The target was a universal stress protein family protein from Micromonospora peucetia.

Target sequence: MTVLLGYVPSALGEAALRAVVEQARFRDEPVLVVNTSRGDAYADPRFAQESDLARVVRELTAEGIPHAIRQLMRGRDAAEEITEIVEAEEISLVVIGSRHRR

Starting nanobody, numbered sequentially along the chain: QVQLVESVGGLVQPGDSLRLSCAASGPTVFIGVRAWFRQVPGKEREFVSHISFDGRINYADSVEGRFTISRDSAKRTVYLQMNTLAPEDTAAYYCAAQFWGPLDVRDPSNLDSWGQGTLVTVSS

Folding the sequences together gives this model.
């Protein structure tokens, strides 16, 4: 089972990351981080920059949490991408950076 | 679901330089460690270099100071600049990727995807 984080580089996204760290440790589960954009990935403020994702990697590594990061540039909204992952993989929890959901 | 494709290697002379590239393709961009390994026939794959997504770089002692790894994230491509090549650098070179971390990438069993390999021959 895997905890999924829908990450955006914002204050809410950072709060979601902290919540995911807590939940992943409690559940003893790995974290899949997903970052996506609807438009031009390099112009979209929701598309994470390398420095943003590097910080996420450093935090998960420091917490000893197994993790993977996917960045999706298929021009689809985050909800569509996350739904596909949940249908295809064993996801126990979804946390989204724009709103805190479980 | 990630495909890794190395550039064509080559035959070079001692002291020459060669740059290899490894392009990633597929519907999802996986963020993680990219690495180079090499293999001489009859031996195990040997770690050459890696670049972590957060920018940390390591080299095997045998290539440090001569080889440089770099990344172009926009092209989903990593490069290995090999300078001052010697006959002992003759090998099949493989690029590899780790998506699920943090695991020791010097151990080839911890890599999730591999390229097909490309031959580099240093004469003499």
């Amino acid at each position: 089972m895997t905890v999924l984080l829908g990450y955006v580089p914002s204050a809410l996204g950072e709060a979601a990351l902290r919540a995911v760290v807590e939940q992943a440790r409690f559940r003893d589960e790995p974290v899949l981080v997903v970052n996506t954009s609807r438009g031009d990935a390099y112009a979209d403020p929701r598309f994470a920059q390398e420095s943003d994702l590097a910080r996420v990697v450093r935090e998960l590594t420091a917490e000893g949490i197994p993790h993977a990061i996917r960045q999706l540039m298929r021009g689809r909204d985050a909800a569509e991408e996350i739904t596909e992952i949940v249908e295809a993989e064993e996801i126990s929890l979804v946390v989204i950076g724009s709103r805190h959901r479980r | 679901q990630v495909q890794l494709v190395e550039s064509v290697g080559g035959l070079v002379q001692p002291g020459d330089s060669l740059r290899l590239s490894c392009a990633a393709s597929g519907p999802t961009v996986f963020i993680g460690v990219r690495a180079w390994f090499r293999q001489v026939p009859g031996k195990e794959r040997e770690f050459v270099s890696h670049i972590s997504f957060d920018g940390r770089i390591n080299y095997a002692d045998s290539v440090e100071g001569r080889f440089t790894i770099s990344r172009d994230s926009a092209k989903r491509t990593v490069y290995l600049q090999m300078n001052t090549l010697a006959p002992e650098d003759t090998a099949a070179y493989y690029c590899a990727a780790q998506f699920w971390g943090p695991l020791d990438v010097r151990d080839p069993s911890n890599l999730d995807s591999w390229g097909q390999g490309t031959l580099v021959t240093v004469s003499s």

All structures and binding outcomes here were predicted by computer, and none was measured in an experiment.

The Trp100Phe variant's predicted affinity sank far below that of the parent, the starting nanobody. Trp100, in the binder's CDR3, had rested against the target's Pro30, Val31, Leu32, His67 and Ala68. The variant could not be placed reliably on the target. Phenylalanine is still aromatic, so the loss suggested that this patch needed the larger indole ring.

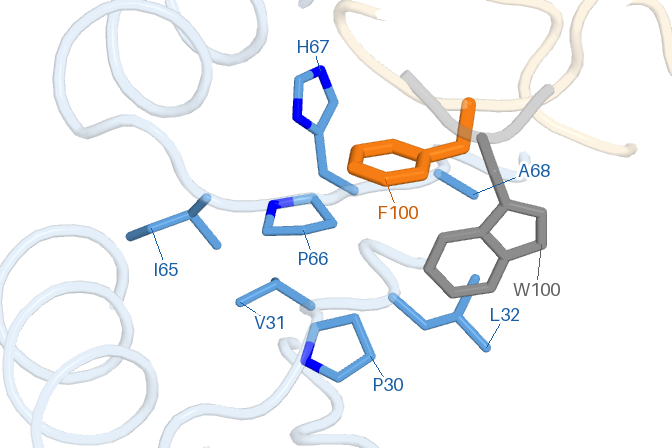
Trp100Phe overlaid on the parent's pose near target Pro30, Val31, Leu32, His67 and Ala68, with the old side chain gray, the new one orange and target residues blue. Here and below, any dashes link polar atoms that lie close in one sampled model; some don't hold up in repeat predictions, and the text doesn't count them.

Ile31Leu/Phe53Leu/Trp100Phe/Pro102Asn was flagged as probably far looser than the parent. The binder's Ile31 had touched target Leu53 and formed a backbone hydrogen bond with Ile69, while its Pro102 had met target Thr61. No dependable pose remained, though Trp100Phe alone could have accounted for that.

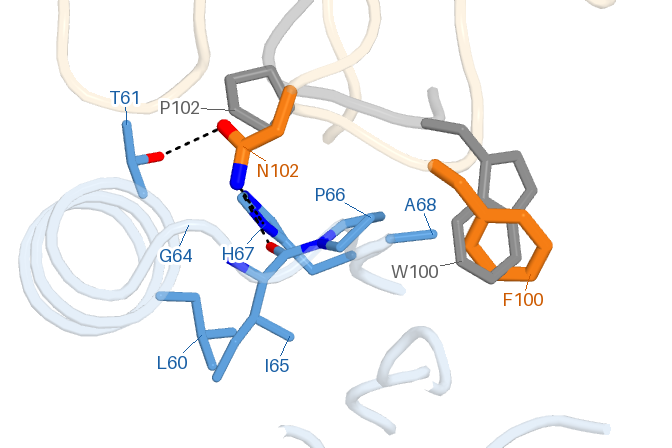
Trp100Phe and Pro102Asn near target Thr61, Pro66, His67 and Ala68.

The Phe30Arg variant was predicted to bind the target much worse. Phe30, in the binder's CDR1, had lain against target Arg70. The replacement traded a hydrophobic ring for a positive charge beside another positive charge, which may explain why no convincing complex emerged.

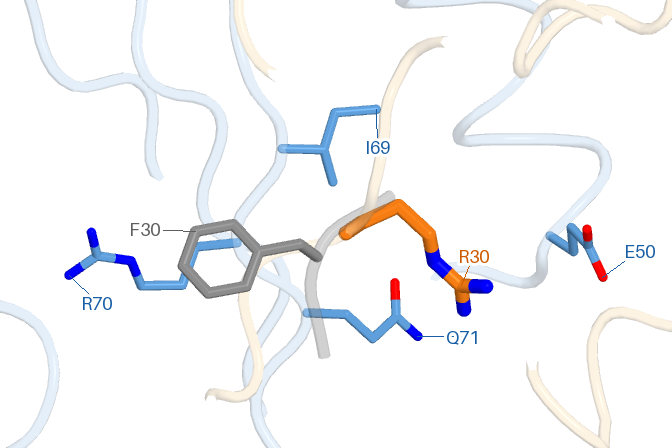
Phe30Arg near target Glu50, Ile69, Arg70 and Gln71.

Asp54Trp/Phe99Leu/Gly101His/Pro102His likely made the nanobody a far looser binder. Its Asp54 and Phe99 had only grazed the target, but Gly101 had formed a backbone hydrogen bond with target His67. Larger side chains at binder positions 101 and 102 might have crowded that bond, although the pose was too uncertain to assign blame.

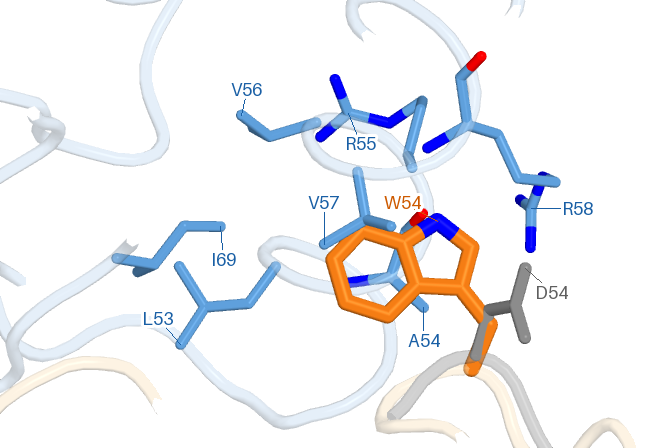
Asp54Trp overlaid on the parent's pose near target Ala54, Val57 and Arg58.

Thr28Tyr/Phe30Glu/Phe53Leu/Asp54Gln appeared to impair predicted binding severely. The binder's Thr28 had contacted target Arg70 and Leu72, and Phe53, in CDR2, had leaned on target Glu50, Leu53 and Ala54. The design removed both phenylalanine rings at once and had no reliable pose, so the individual effects stayed unknown.

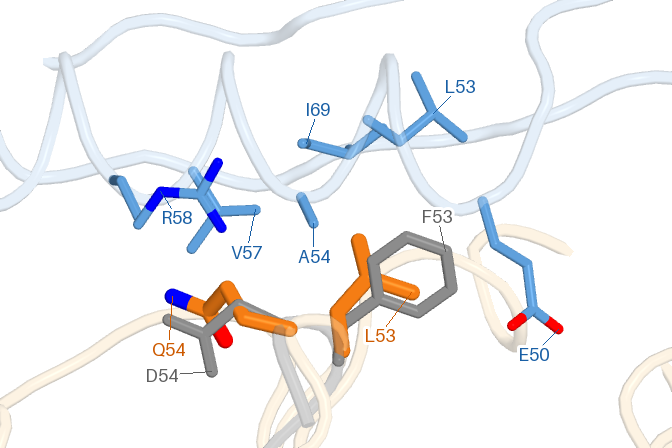
Phe53Leu and Asp54Gln overlaid on the parent's pose near target Glu50, Leu53, Ala54 and Arg58.

In predicted binding, Thr28Asp/Ile31Asn/Phe53Lys/Pro102Gln underperformed the parent by a wide margin. Polar or charged groups took the place of mostly nonpolar side chains that had touched the target. Such groups are costly to bury without partners, a plausible reason why the binder found no clear placement.

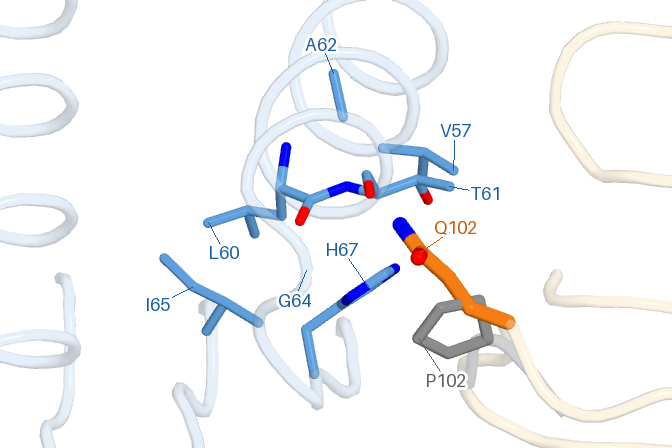
Pro102Gln overlaid on the parent's pose near target Leu60, Thr61 and His67.

The Trp100Asn variant's affinity probably fell far below the parent's, and its position on the target was uncertain. A small amide could hardly cover the patch around target Pro30, Val31 and Leu32. Together with the phenylalanine result, this pointed to a need for tryptophan's broad surface.

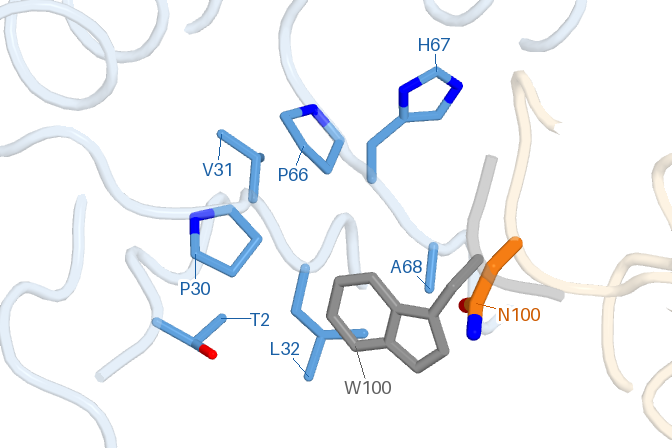
Trp100Asn near target Pro30, Val31, Leu32, His67 and Ala68.

Gly101Lys came out as probably much looser than the parent, with no trustworthy pose. Glycine has no side chain and can adopt backbone angles that other residues resist. Either property could have let the binder's CDR3 come close enough to hydrogen-bond with the backbone of target His67.

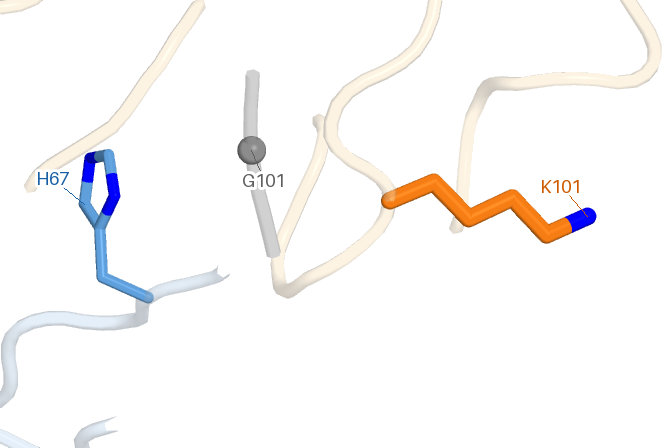
Gly101Lys overlaid on the parent's pose beside target His67.

The Pro27Phe/Val29Leu/Phe30Trp/Asp54Arg variant was expected to bind far worse. The binder's Val29 had made a backbone hydrogen bond with target Gln71 and nestled against Gln71 and Met73, while Pro27 had only brushed target Arg74. All the new side chains were larger, but without a credible complex, crowding remained a guess.

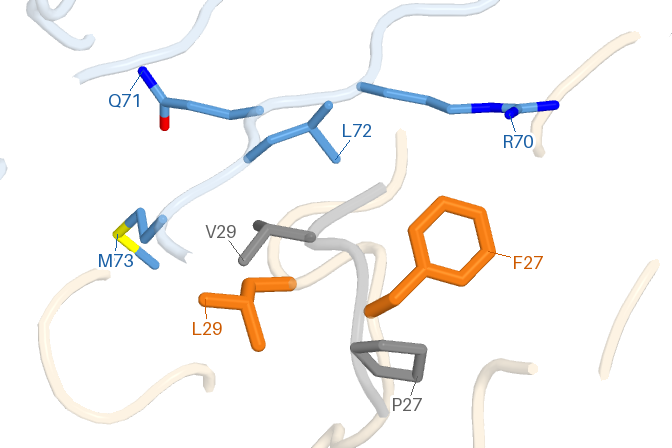
Val29Leu and Pro27Phe overlaid on the parent's pose near target Arg70, Gln71, Leu72 and Met73.

Val29Asn likely made the nanobody a looser binder than the parent. Asn29 kept the backbone hydrogen bond to target Gln71 but lost valine's packing against Gln71 and Met73. Elsewhere, the binder's Thr28, Ile31 and Phe53 lost contact with target Leu72, Leu53 and Glu50 respectively, while Pro102 gained target His67. The side chain evidently mattered even with the backbone bond intact, perhaps because valine is nonpolar and suits an extended strand.

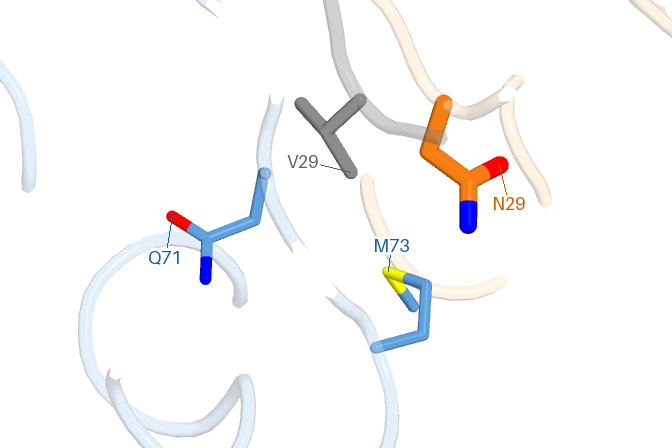
Val29Asn beside target Gln71 and Met73.

Pro27Ile/Gly32Asn/Phe53Tyr/Phe99Leu appeared to improve predicted binding, and this design became the parent. In the binder's CDR1, Ile27 settled against target Leu72 and Arg74, where proline had made only glancing contact. Asn32 just reached target Val57, whereas glycine had held no steady contact. Tyr53 kept target Ala54 and exchanged Glu50 and Leu53 for Val57. Leu99, like the phenylalanine before it, only skimmed target His67, Ala68 and Ile69.

Other binder contacts shifted too. Phe30 left target Arg70 for the hydrophobic Leu53 and Ile69, Thr28 let go of Arg70 and Leu72, and Pro102 added His67. Better hydrophobic packing was a reasonable explanation, but no single replacement could take the credit.

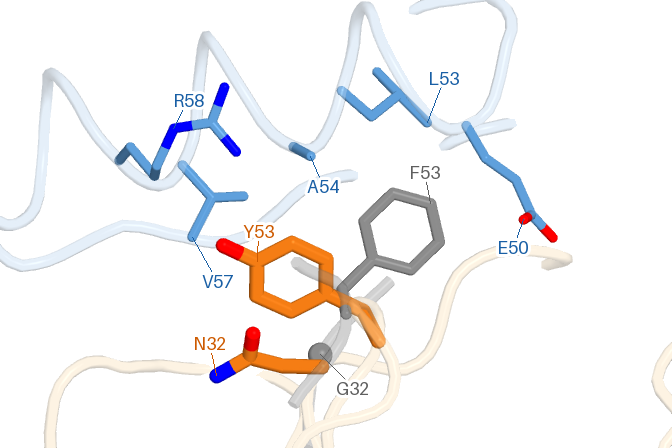
Phe53Tyr and Gly32Asn near target Leu53, Ala54 and Val57.

The Gly101Thr variant's modelled binding fell well short of the new parent's, and no reliable pose was found. Threonine is uncharged and much shorter than lysine, so the difficulty beside target His67 probably went beyond charge or length.

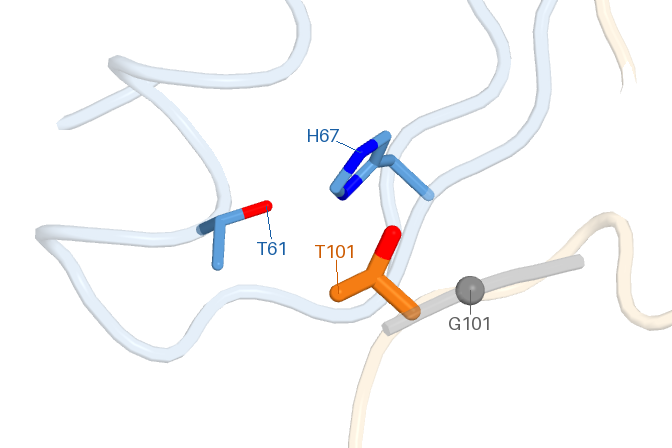
Gly101Thr near target Thr61 and His67.

The Pro102His variant's predicted affinity dropped far below the parent's. The binder's Pro102 had sat against target Thr61 and His67, and its ring may also have stiffened the loop carrying Trp100 and Gly101. Histidine is bulkier and lacks that restraint, and the variant could not be positioned with confidence.

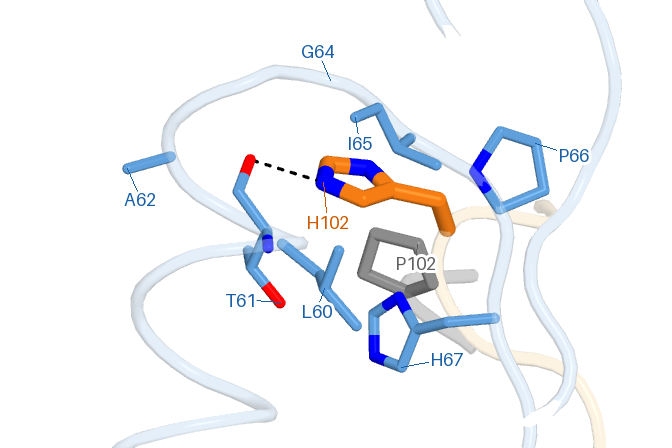
Pro102His near target Thr61, Ile65 and His67.

Tyr53Leu was flagged as probably looser than the parent. The binder's new leucine kept target Val57 and reached target Leu53, but gave up Ala54. The binder's Asp54 gained target Ala54 and Arg58, and its Phe30 gained target Gln71. These added contacts left the decline unexplained, though a flat aromatic ring may have fitted the target's helix better.

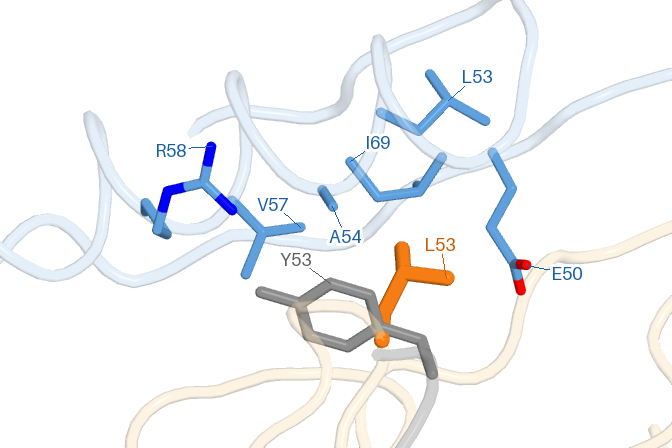
Tyr53Leu near target Leu53, Ala54, Val57 and Arg58.

The Gly101His variant was predicted to bind much worse, again without a dependable pose. Lysine, threonine and histidine differ in size, shape and charge, yet each was highly unfavorable here. The simplest inference was that the backbone bond to target His67 relied on glycine's small size or flexibility.

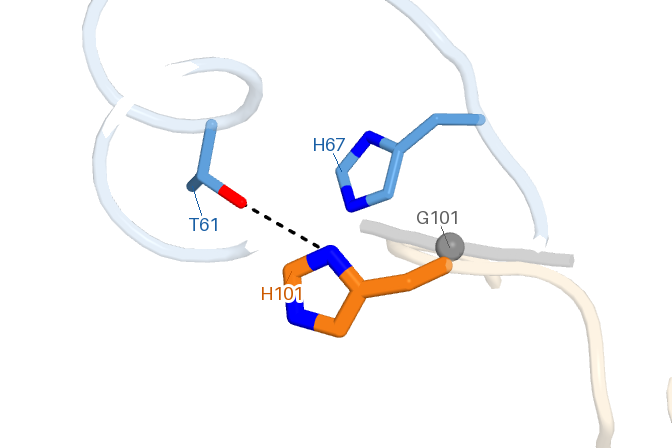
Gly101His near target Thr61 and His67.

Ile27Pro/Asn32Gln/Pro102Gly/Leu111Phe likely made the nanobody a far looser binder than the parent. It removed the isoleucine that had met target Leu72 and Arg74, along with the proline that had met Thr61 and His67. The binder's Asn32 and Leu111 had made little or no steady contact. The pose was unresolved, and the replacements' effects could not be separated.

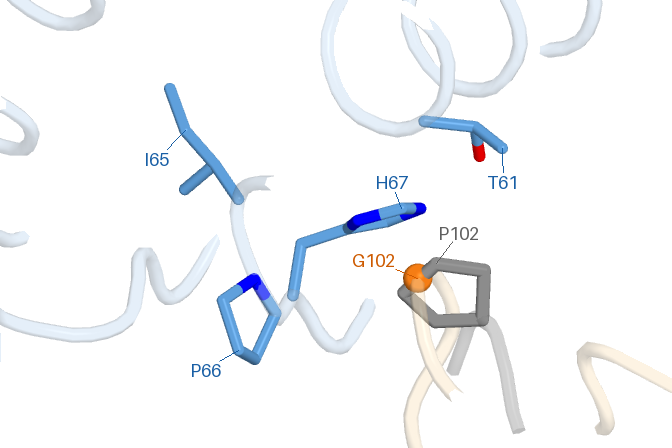
Pro102Gly near target Thr61, Pro66 and His67.

Asn32Met appeared to improve predicted binding and was kept. Where asparagine had merely grazed target Val57, the binder's Met32 packed against both Val57 and His67. Its longer, flexible, nonpolar side chain seemed well suited to spanning the space between the target's helix and the neighboring strand. Because it was made alone, this replacement could be credited with the gain.

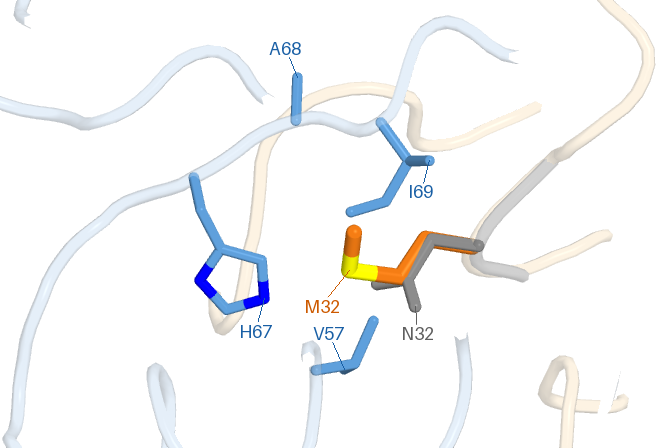
Asn32Met near target Val57, His67, Ala68 and Ile69.

That design was the best overall, carrying Pro27Ile/Gly32Met/Phe53Tyr/Phe99Leu relative to the starting nanobody. It was predicted to bind far better than the start, although its modelled interface was only moderately confident.

Final sequence: QVQLVESVGGLVQPGDSLRLSCAASGITVFIMVRAWFRQVPGKEREFVSHISYDGRINYADSVEGRFTISRDSAKRTVYLQMNTLAPEDTAAYYCAAQLWGPLDVRDPSNLDSWGQGTLVTVSS

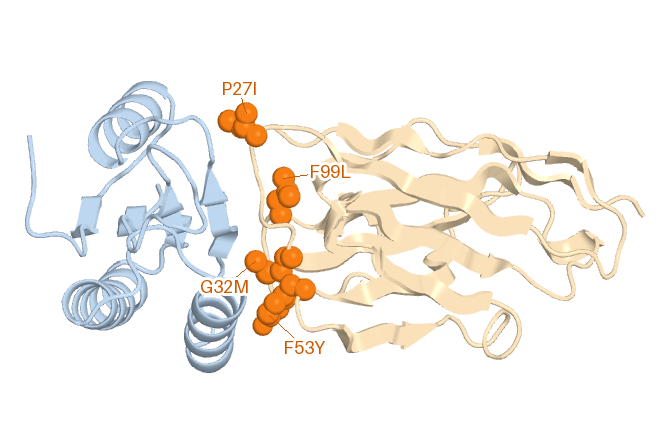
The final complex, with the target pale blue, the binder pale orange and the side chains that differ from the start shown as orange spheres.

For this target, the predictions favored a binder that made backbone hydrogen bonds to the exposed strand at His67 and Gln71 and surrounded them with largely hydrophobic packing. In CDR3, that meant tryptophan at 100 over target Pro30, Val31, Leu32, His67 and Ala68, glycine at 101 for the bond to His67, and proline at 102 against Thr61 and His67.

In CDR1, they favored valine at 29 against target Gln71 and Met73, and a long nonpolar side chain, methionine, at 32 against Val57 and His67. Phenylalanine at 30 ended up against target Leu53, Val57 and Ile69. Isoleucine at 27 covered target Leu72 and Arg74, though its benefit was never isolated. In CDR2, the aromatic tyrosine at 53, lying on target Ala54 and Val57, was preferred to leucine.

The predictions argued most strongly against shrinking the binder's Trp100, adding a side chain at Gly101, or putting histidine at 102 or arginine at 30. A polar amide at 29 carried a smaller predicted penalty.